Interviewer: The binder covers a surface made of short helices, a strand and adjoining loops on the DNA polymerase III delta subunit from Bacteroidota, or possibly one domain of it.

The target is: MDEVKQLVTDIKQKKLKPIYFLMGEEPYYIDKISNFIEDTVLSEEERGFNQMVLYGRDITIDDIVSNAKRYPMMAEYQVVIVKEAQDLSRTIEKLAVYADHPQPTTILVVNYKYKKIDKRKALYKALKNNGVVYESKKLYENK

The starting minibinder, 76 residues long, is: DFIRELFEEFFGDIEDEERRRKVEREFLRLFRALRRYMLARGASEEEIREVLRARARRFKQKYRYQVLEERRRAAQ

A model of the two together, with the target as the first chain:
Amino acid sequence: MDEVKQLVTDIKQKKLKPIYFLMGEEPYYIDKISNFIEDTVLSEEERGFNQMVLYGRDITIDDIVSNAKRYPMMAEYQVVIVKEAQDLSRTIEKLAVYADHPQPTTILVVNYKYKKIDKRKALYKALKNNGVVYESKKLYENK
Amino acid sequence: DFIRELFEEFFGDIEDEERRRKVEREFLRLFRALRRYMLARGASEEEIREVLRARARRFKQKYRYQVLEERRRAAQ
């Protein structure tokens, strides 16, 4: 909860990271952060050329990297949002090479629902060094 | 004009009239804005055409992903 508020505040203040890897069993906060980035980082005028929404079942990790390495047009940033990235779970660790050296003019958002990546492997370490890794956990209190 | 020619090249195969009009309006708006932006910065006509074509390819890819998702939702 407080971590989500801090991420939103940072984004509002243009304290942007090149990668937001949003994982975990509770999709609500993954969607909240992802939708906030999708709706606010770029102006409506900028989104036409500079924002792309991809779905994990349509693409490979190489496709994500190819899109993420491109430069924005008439904007400071491009935004690449990968929805349903858990569909890429078998190959997700391949993203580590990009995460070690991300494109500074790209905001890559990865929605990795219902699953977590291994904290001992290269991808997690690269994300901790260069971006945001956020784990959305289940709520345990009575509703 | 060149932007209309690009639209026909990349999106001339859209069969649904409503979808075609919606894509056309967005395409023309965005690409005319990009052309104006490049002209204001001294780009040559050759440079403008090259950039517009490259961006049309990317815009079509974005459209393809949107269509795939729409079809999945309709099939549910």
């Amino acid at each position: 909860m407080d971590e989500v508020k801090q991420l939103v505040t940072d984004i509002k203040q243009k304290k942007l990271k090149p990668i937001y890897f949003l994982m975990g069993e509770e999709p609500y906060y993954i969607d909240k952060i992802s939708n906030f980035i999708e709706d606010t980082v770029l102006s409506e005028e900028e989104r036409g050329f500079n924002q792309m929404v991809l779905y994990g079942r349509d693409i490979t990790i190489d496709d994500i990297v190819s899109n993420a390495k491109r430069y924005p047009m008439m904007a400071e940033y491009q935004v690449v949002i990968v929805k349903e990235a858990q569909d890429l779970s078998r190959t997700i660790e391949k993203l580590a090479v990009y995460a070690d050296h991300p494109q500074p003019t790209t905001i890559l958002v990865v929605n990795y629902k219902y699953k977590k990546i291994d904290k001992r492997k290269a991808l997690y370490k690269a994300l901790k060094n260069n971006g945001v890794v956020y784990e959305s956990k289940k709520l345990y209190e009575n509703k | 004009d060149f932007i209309r020619e690009l639209f026909e090249e990349f999106f001339g195969d859209i069969e649904d009239e409503e979808r075609r009009r919606k894509v056309e309006r967005e395409f023309l708006r965005l690409f005319r804005a990009l052309r104006r932006y490049m002209l204001a910065r001294g780009a040559s006509e050759e440079e403008i055409r090259e950039v517009l074509r490259a961006r049309a390819r990317r815009f079509k890819q974005k459209y393809r992903y949107q269509v795939l998702e729409e079809r999945r939702r309709a099939a549910q």

How do they meet?

Designer: The structures are models, so every effect on binding is a prediction, not a measurement. The binder's second helix lies against target Gly48, Phe49, Met73 and Met74. Its third helix also reaches Phe49, then follows the target's strand, Gln51 to Tyr55, toward Arg57 and Asp58.

Interviewer: Mutations are all in the binder. What about Y37E, where the tyrosine rests on target Met74?

Designer: It is strongly disfavored by the calculation, and no reliable binding mode emerges. A charged carboxylate is probably a poor substitute for a ring against greasy methionine.

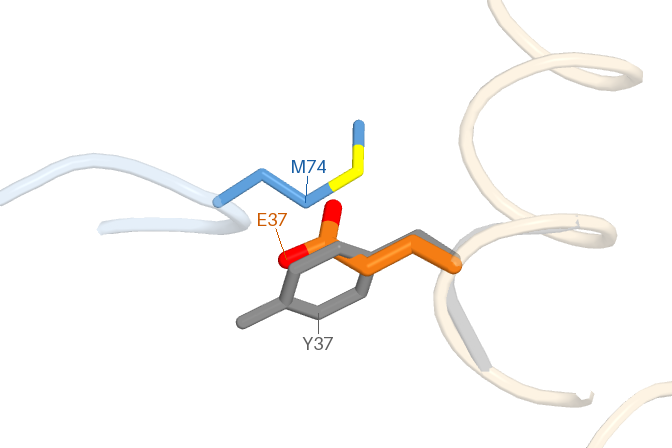
Y37E overlaid on the earlier pose near target Met74, with the old side chain gray, the new one orange and target residues blue. Each close-up shows one of several predicted models, with close polar atoms joined by dashes; the text goes by what most predictions agree on, which may be fewer bonds.

Interviewer: Glu69 lies against target Tyr55. How does E69L fare?

Designer: The calculation disfavors it heavily, leaving the binder's placement uncertain. Leucine might seem a natural partner for a ring, but this site may need a polar tip that can face water.

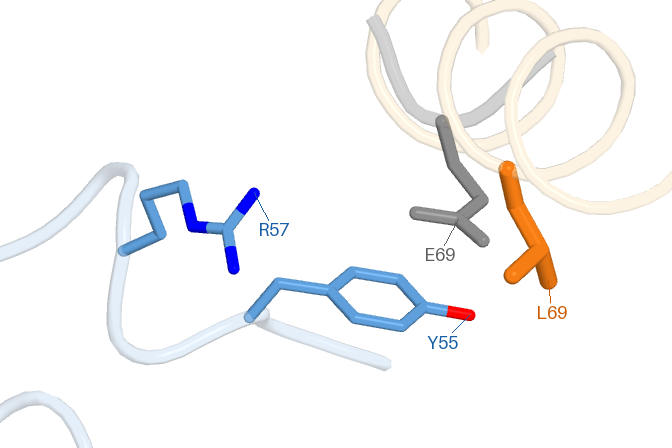
E69L beside target Tyr55 and Arg57.

Interviewer: Arg58 leans on target Arg70 and hydrogen-bonds to target Gln78. What does R58V do?

Designer: This mutant is favored and becomes the current lead. Valine keeps the contact with Arg70 and gives up the hydrogen bond. Removing a positive charge from beside another likely outweighs that loss.

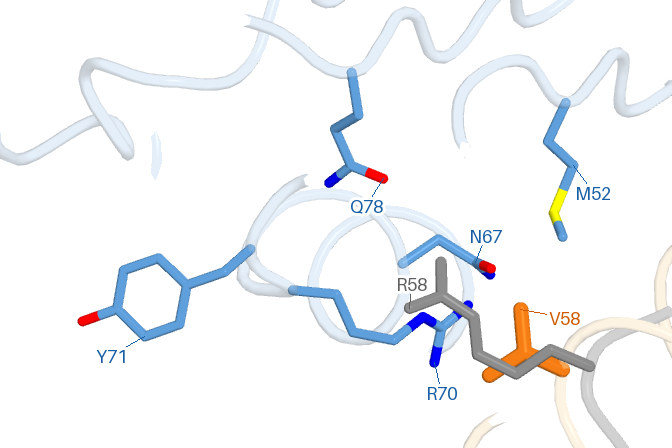
R58V with target Met52, Asn67, Arg70, Tyr71 and Gln78.

Interviewer: Consider L30V/R72K on that lead. Leu30 covers target Gly48 and Phe49, while Arg72 forms a salt bridge with target Asp58, close to target Arg57.

Designer: The pair is strongly disfavored, with no dependable docking. Valine has less reach and lysine has fewer ways to hydrogen-bond, but either change could be responsible.

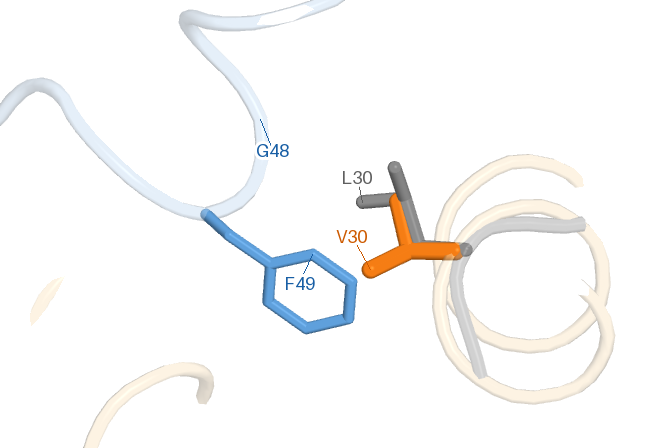
L30V superimposed on the earlier pose at target Gly48 and Phe49.

Interviewer: And L30F/F59L? That changes the same leucine, plus a phenylalanine that grazes target Gly48.

Designer: The calculation disfavors it sharply and cannot settle on a complex. A ring at position 30 may crowd the target's helix, though its effect cannot be separated from that of F59L.

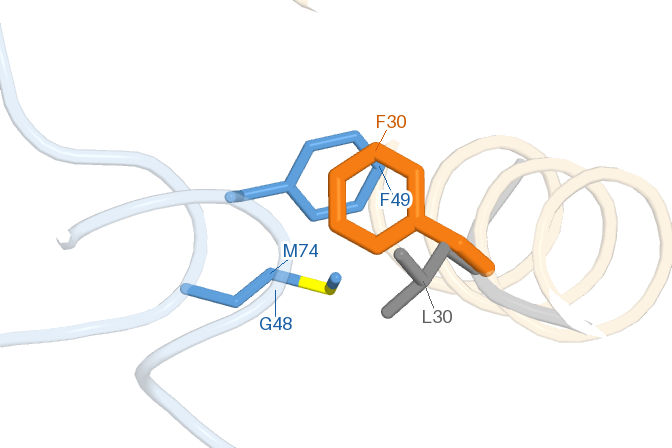
L30F overlaid on the earlier pose, with target Gly48, Phe49 and Met74.

Interviewer: Lys62 hydrogen-bonds to the target backbone at Arg47, Gly48 and Gln51. What happens with K62G?

Designer: It is heavily disfavored, and the pose becomes unreliable. Lysine's amino group suits a cluster of backbone carbonyls. Glycine cannot reach them and may also loosen the binder's helix.

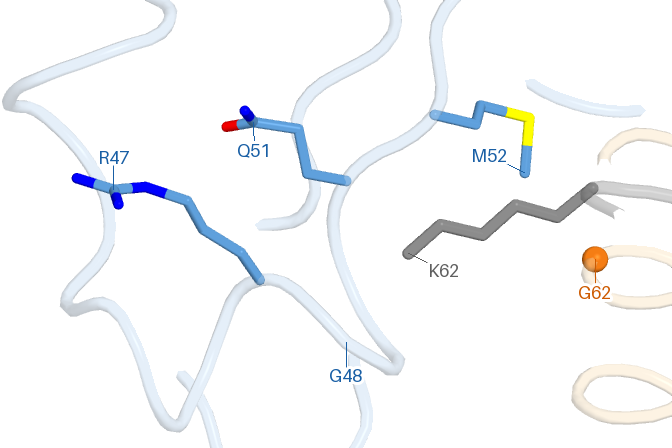
K62G near target Arg47, Gly48, Gln51 and Met52.

Interviewer: Leu34 sits among target Phe49, Met73 and Met74. How about L34R?

Designer: The calculation strongly disfavors it and finds no convincing arrangement. Those neighbors are all nonpolar, so arginine would presumably bury a charge with nothing to balance it.

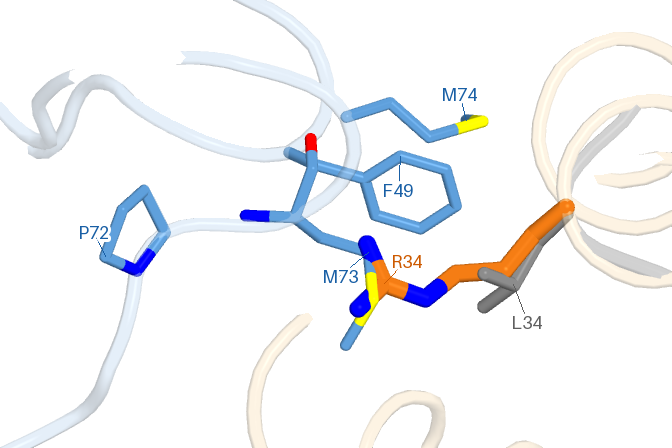
L34R placed on the earlier pose among target Phe49, Pro72, Met73 and Met74.

Interviewer: Tyr65 lies across target Met52, Leu54, Asp58 and Ile59. What comes of Y65W?

Designer: It is disfavored by a wide margin. The tryptophan makes no lasting contact with the target, suggesting that its larger ring does not fit where tyrosine does.

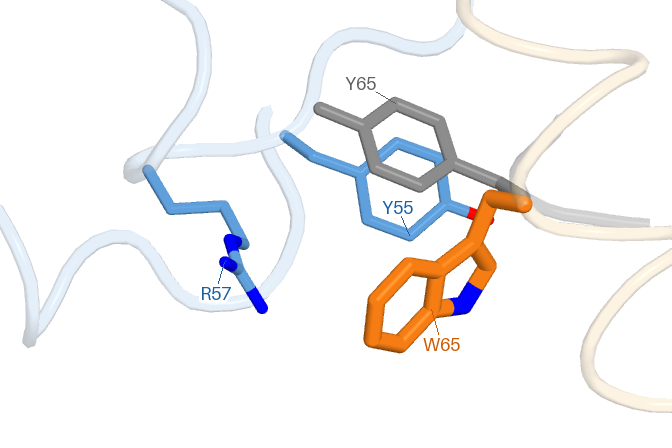
Y65W near target Tyr55 and Arg57, with the old binder laid onto the new pose.

Interviewer: Phe31 meets target Phe49. What is the prediction for F31L?

Designer: The calculation disfavors it strongly, and the binder has no well-defined position. Leucine is still hydrophobic, so the ring's shape probably matters.

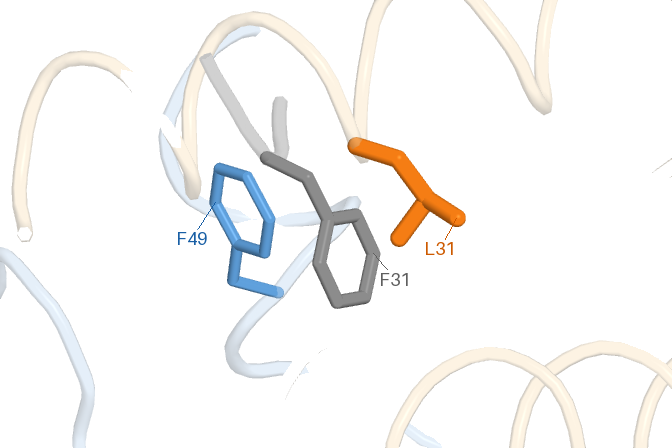
F31L beside target Phe49.

Interviewer: Take Y37L/L68H. Tyr37 rests on target Met74, and Leu68 only brushes target Asp58.

Designer: Together they are heavily disfavored, with no trustworthy pose. Leucine may cover Met74 less well than tyrosine, but the histidine could equally be the cause.

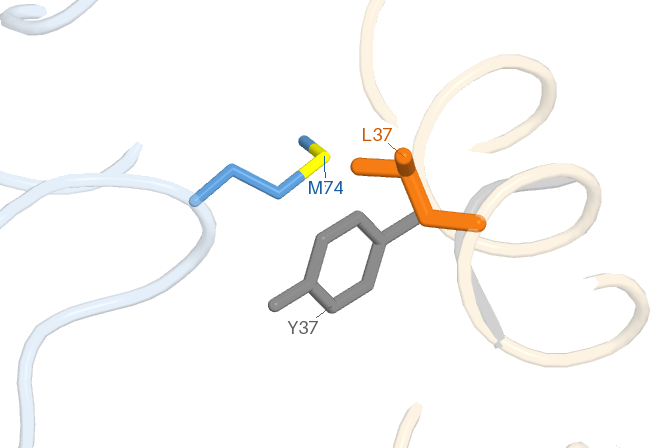
L37 of the Y37L mutation overlaid on the earlier pose beside target Met74.

Interviewer: What about R55W/R71E? Arg55 touches target Phe49 and Met73 and hydrogen-bonds to the backbone of target Phe49 and Tyr71. Arg71 has no persistent target contact.

Designer: The calculation favors the pair, and both join R58V in the current lead. Trp55 loses those hydrogen bonds but lies against Phe49, Arg70 and Met73, while Glu71 stays off the target. A broad ring plausibly suits that patch, and reduced positive charge may help near the target's arginines. Neither mutation can be credited alone.

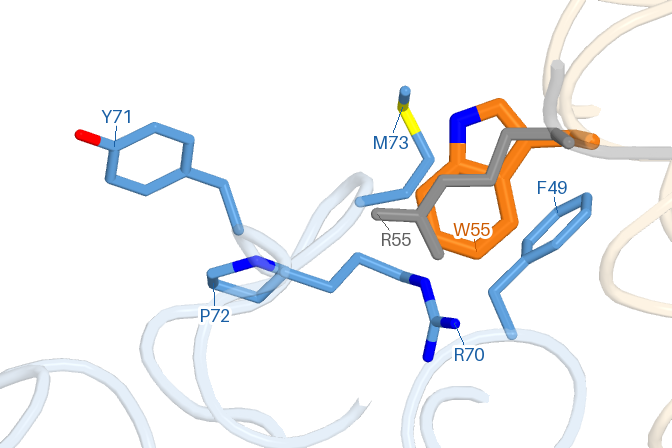
R55W among target Phe49, Arg70, Tyr71, Pro72 and Met73.

Interviewer: On this lead, what does L30A do to the leucine's contact with target Gly48 and Phe49?

Designer: The mutant is strongly disfavored. Alanine still touches Phe49 but loses Gly48, and binder Phe59 now contacts both. That apparently does not compensate. Alongside the valine and phenylalanine mutants, this suggests leucine's size fits well.

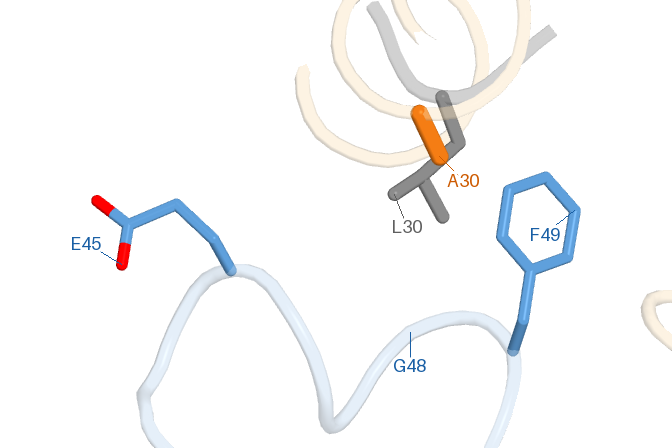
L30A with target Glu45, Gly48 and Phe49.

Interviewer: And F31M, replacing the ring that meets target Phe49?

Designer: It is disfavored by the calculation, though less severely than F31L against its own lead. Methionine has no stable hold on the target. Binder Phe59, Lys62 and Leu68 gain contacts with target Phe49, Met52 and Asp58 respectively, while Trp55 loses Arg70. A flexible chain seems unable to replace the ring.

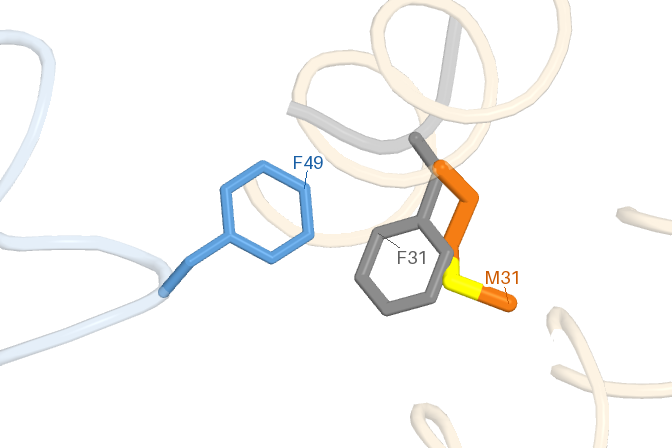
F31M next to target Phe49.

Interviewer: How does L34K fare, in leucine's place between target Phe49, Met73 and Met74?

Designer: The calculation disfavors it sharply, and no credible pose results. As with arginine, the likely problem is a charge in a greasy pocket.

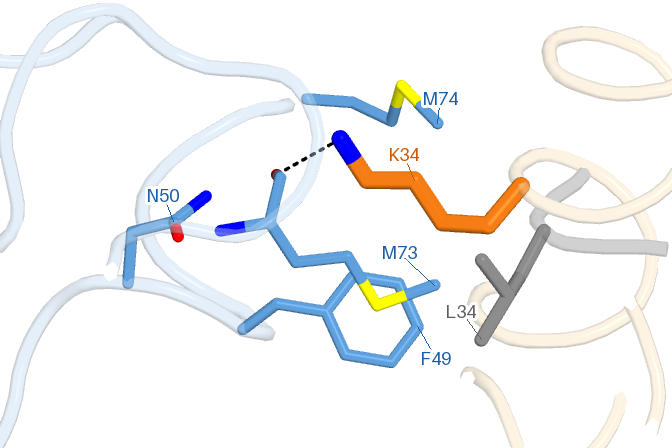
L34K among target Phe49, Asn50, Met73 and Met74.

Interviewer: Leu68 makes only glancing contact with target Asp58. What about L68F?

Designer: It is strongly disfavored, even though the new ring sits against Asp58. The contacts do not explain this result.

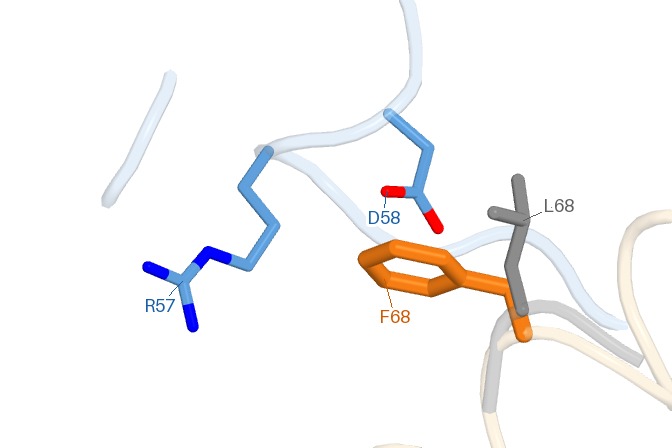
L68F near target Arg57 and Asp58.

Interviewer: Glu26 just skims target Gly48. What does E26D do?

Designer: The calculation is essentially indifferent, so the current lead keeps glutamate. Aspartate makes no regular target contact, while binder Phe59 settles against Gly48 and Phe49. The original touch probably contributes little.

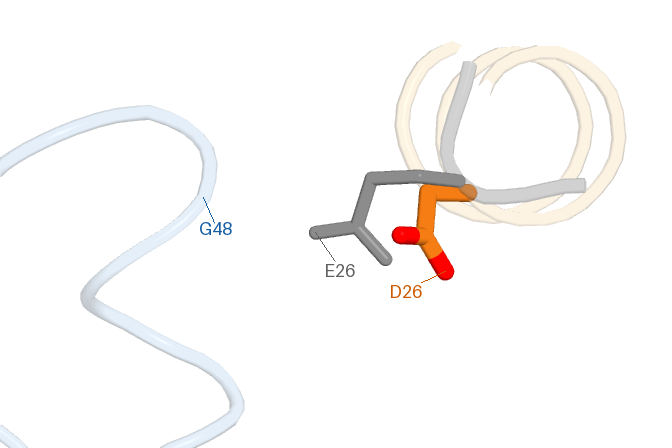
E26D near target Gly48.

Interviewer: What about F31Y, adding a hydroxyl to the ring against target Phe49?

Designer: This is heavily disfavored by the calculation. Tyr31 does not hold on to the target, and the interface shifts. Binder Leu34 loses Met73, Trp55 loses Arg70 and Tyr65 loses Asp58. Binder Gln61 gains a hydrogen bond to Arg70 and Lys62 touches Met52, but Glu69 nears the like-charged Asp58. With leucine and methionine also disfavored, the site seems to need a ring with no polar tip.

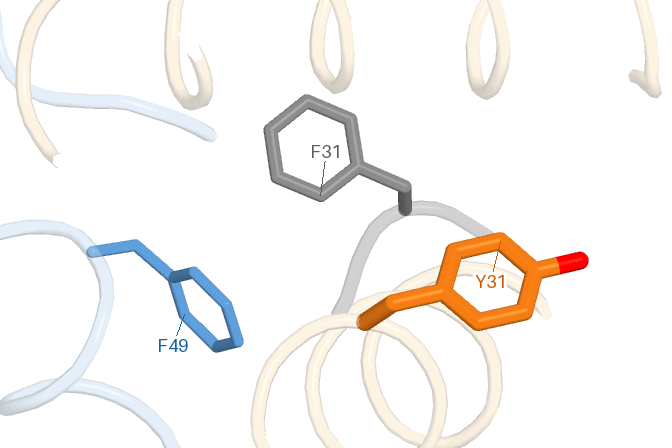
F31Y beside target Phe49.

Interviewer: Phe59 has only a light touch on target Gly48 in the current lead. How does F59I do?

Designer: The calculation favors it, and it is carried forward. Isoleucine nestles against target Phe49, perhaps because a compact, branched side chain fits there more readily than a ring. The earlier F59L came with L30F, so it says little about leucine here.

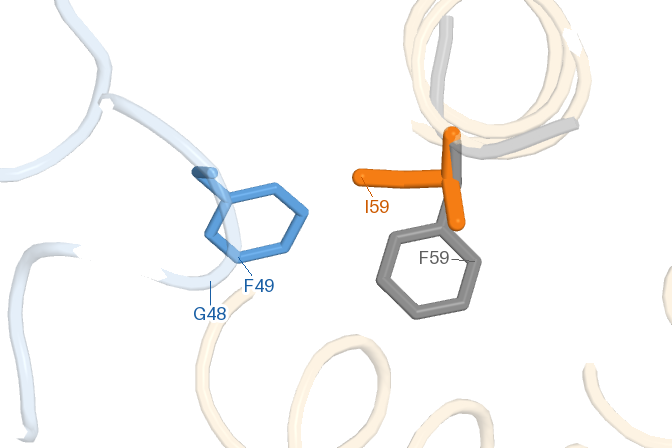
F59I with target Gly48 and Phe49.

Interviewer: Which design comes out best overall?

Designer: The one carrying R55W/R58V/F59I/R71E. It is strongly favored over the start, and its interface is modeled with confidence.

Its sequence is: DFIRELFEEFFGDIEDEERRRKVEREFLRLFRALRRYMLARGASEEEIREVLRAWARVIKQKYRYQVLEEERRAAQ

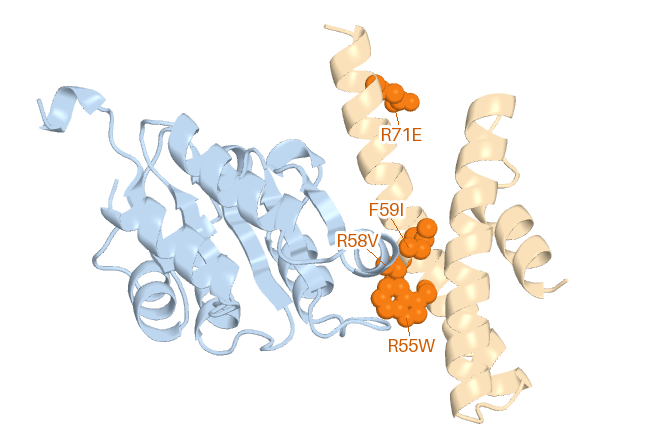
The final complex, with the target pale blue, the binder pale orange and side chains that differ from the start as orange spheres.

Interviewer: So what does this target want from a binder?

Designer: The predictions favor a closely fitted hydrophobic cluster around target Phe49, Met73 and Met74. The binder supplies it with leucines at 30 and 34, phenylalanine at 31, tyrosine at 37, isoleucine at 59 and tryptophan at 55, the last seen only together with Glu71. Beside target Arg70, they prefer a small, neutral valine at binder position 58 to arginine.

Along the rest of the third helix, they favor keeping Lys62 for the target's backbone, Tyr65 over target Leu54 and Ile59, Leu68 by target Asp58 and Glu69 against target Tyr55. Binder Arg72 retains its salt bridge to Asp58, though it is never changed alone.

They disfavor charge at binder positions 34 and 37, shrinking Leu30, stripping the side chain from Lys62, making 69 hydrophobic and adding bulk at 65 or 68. At Phe31, even close chemical relatives are predicted to weaken binding.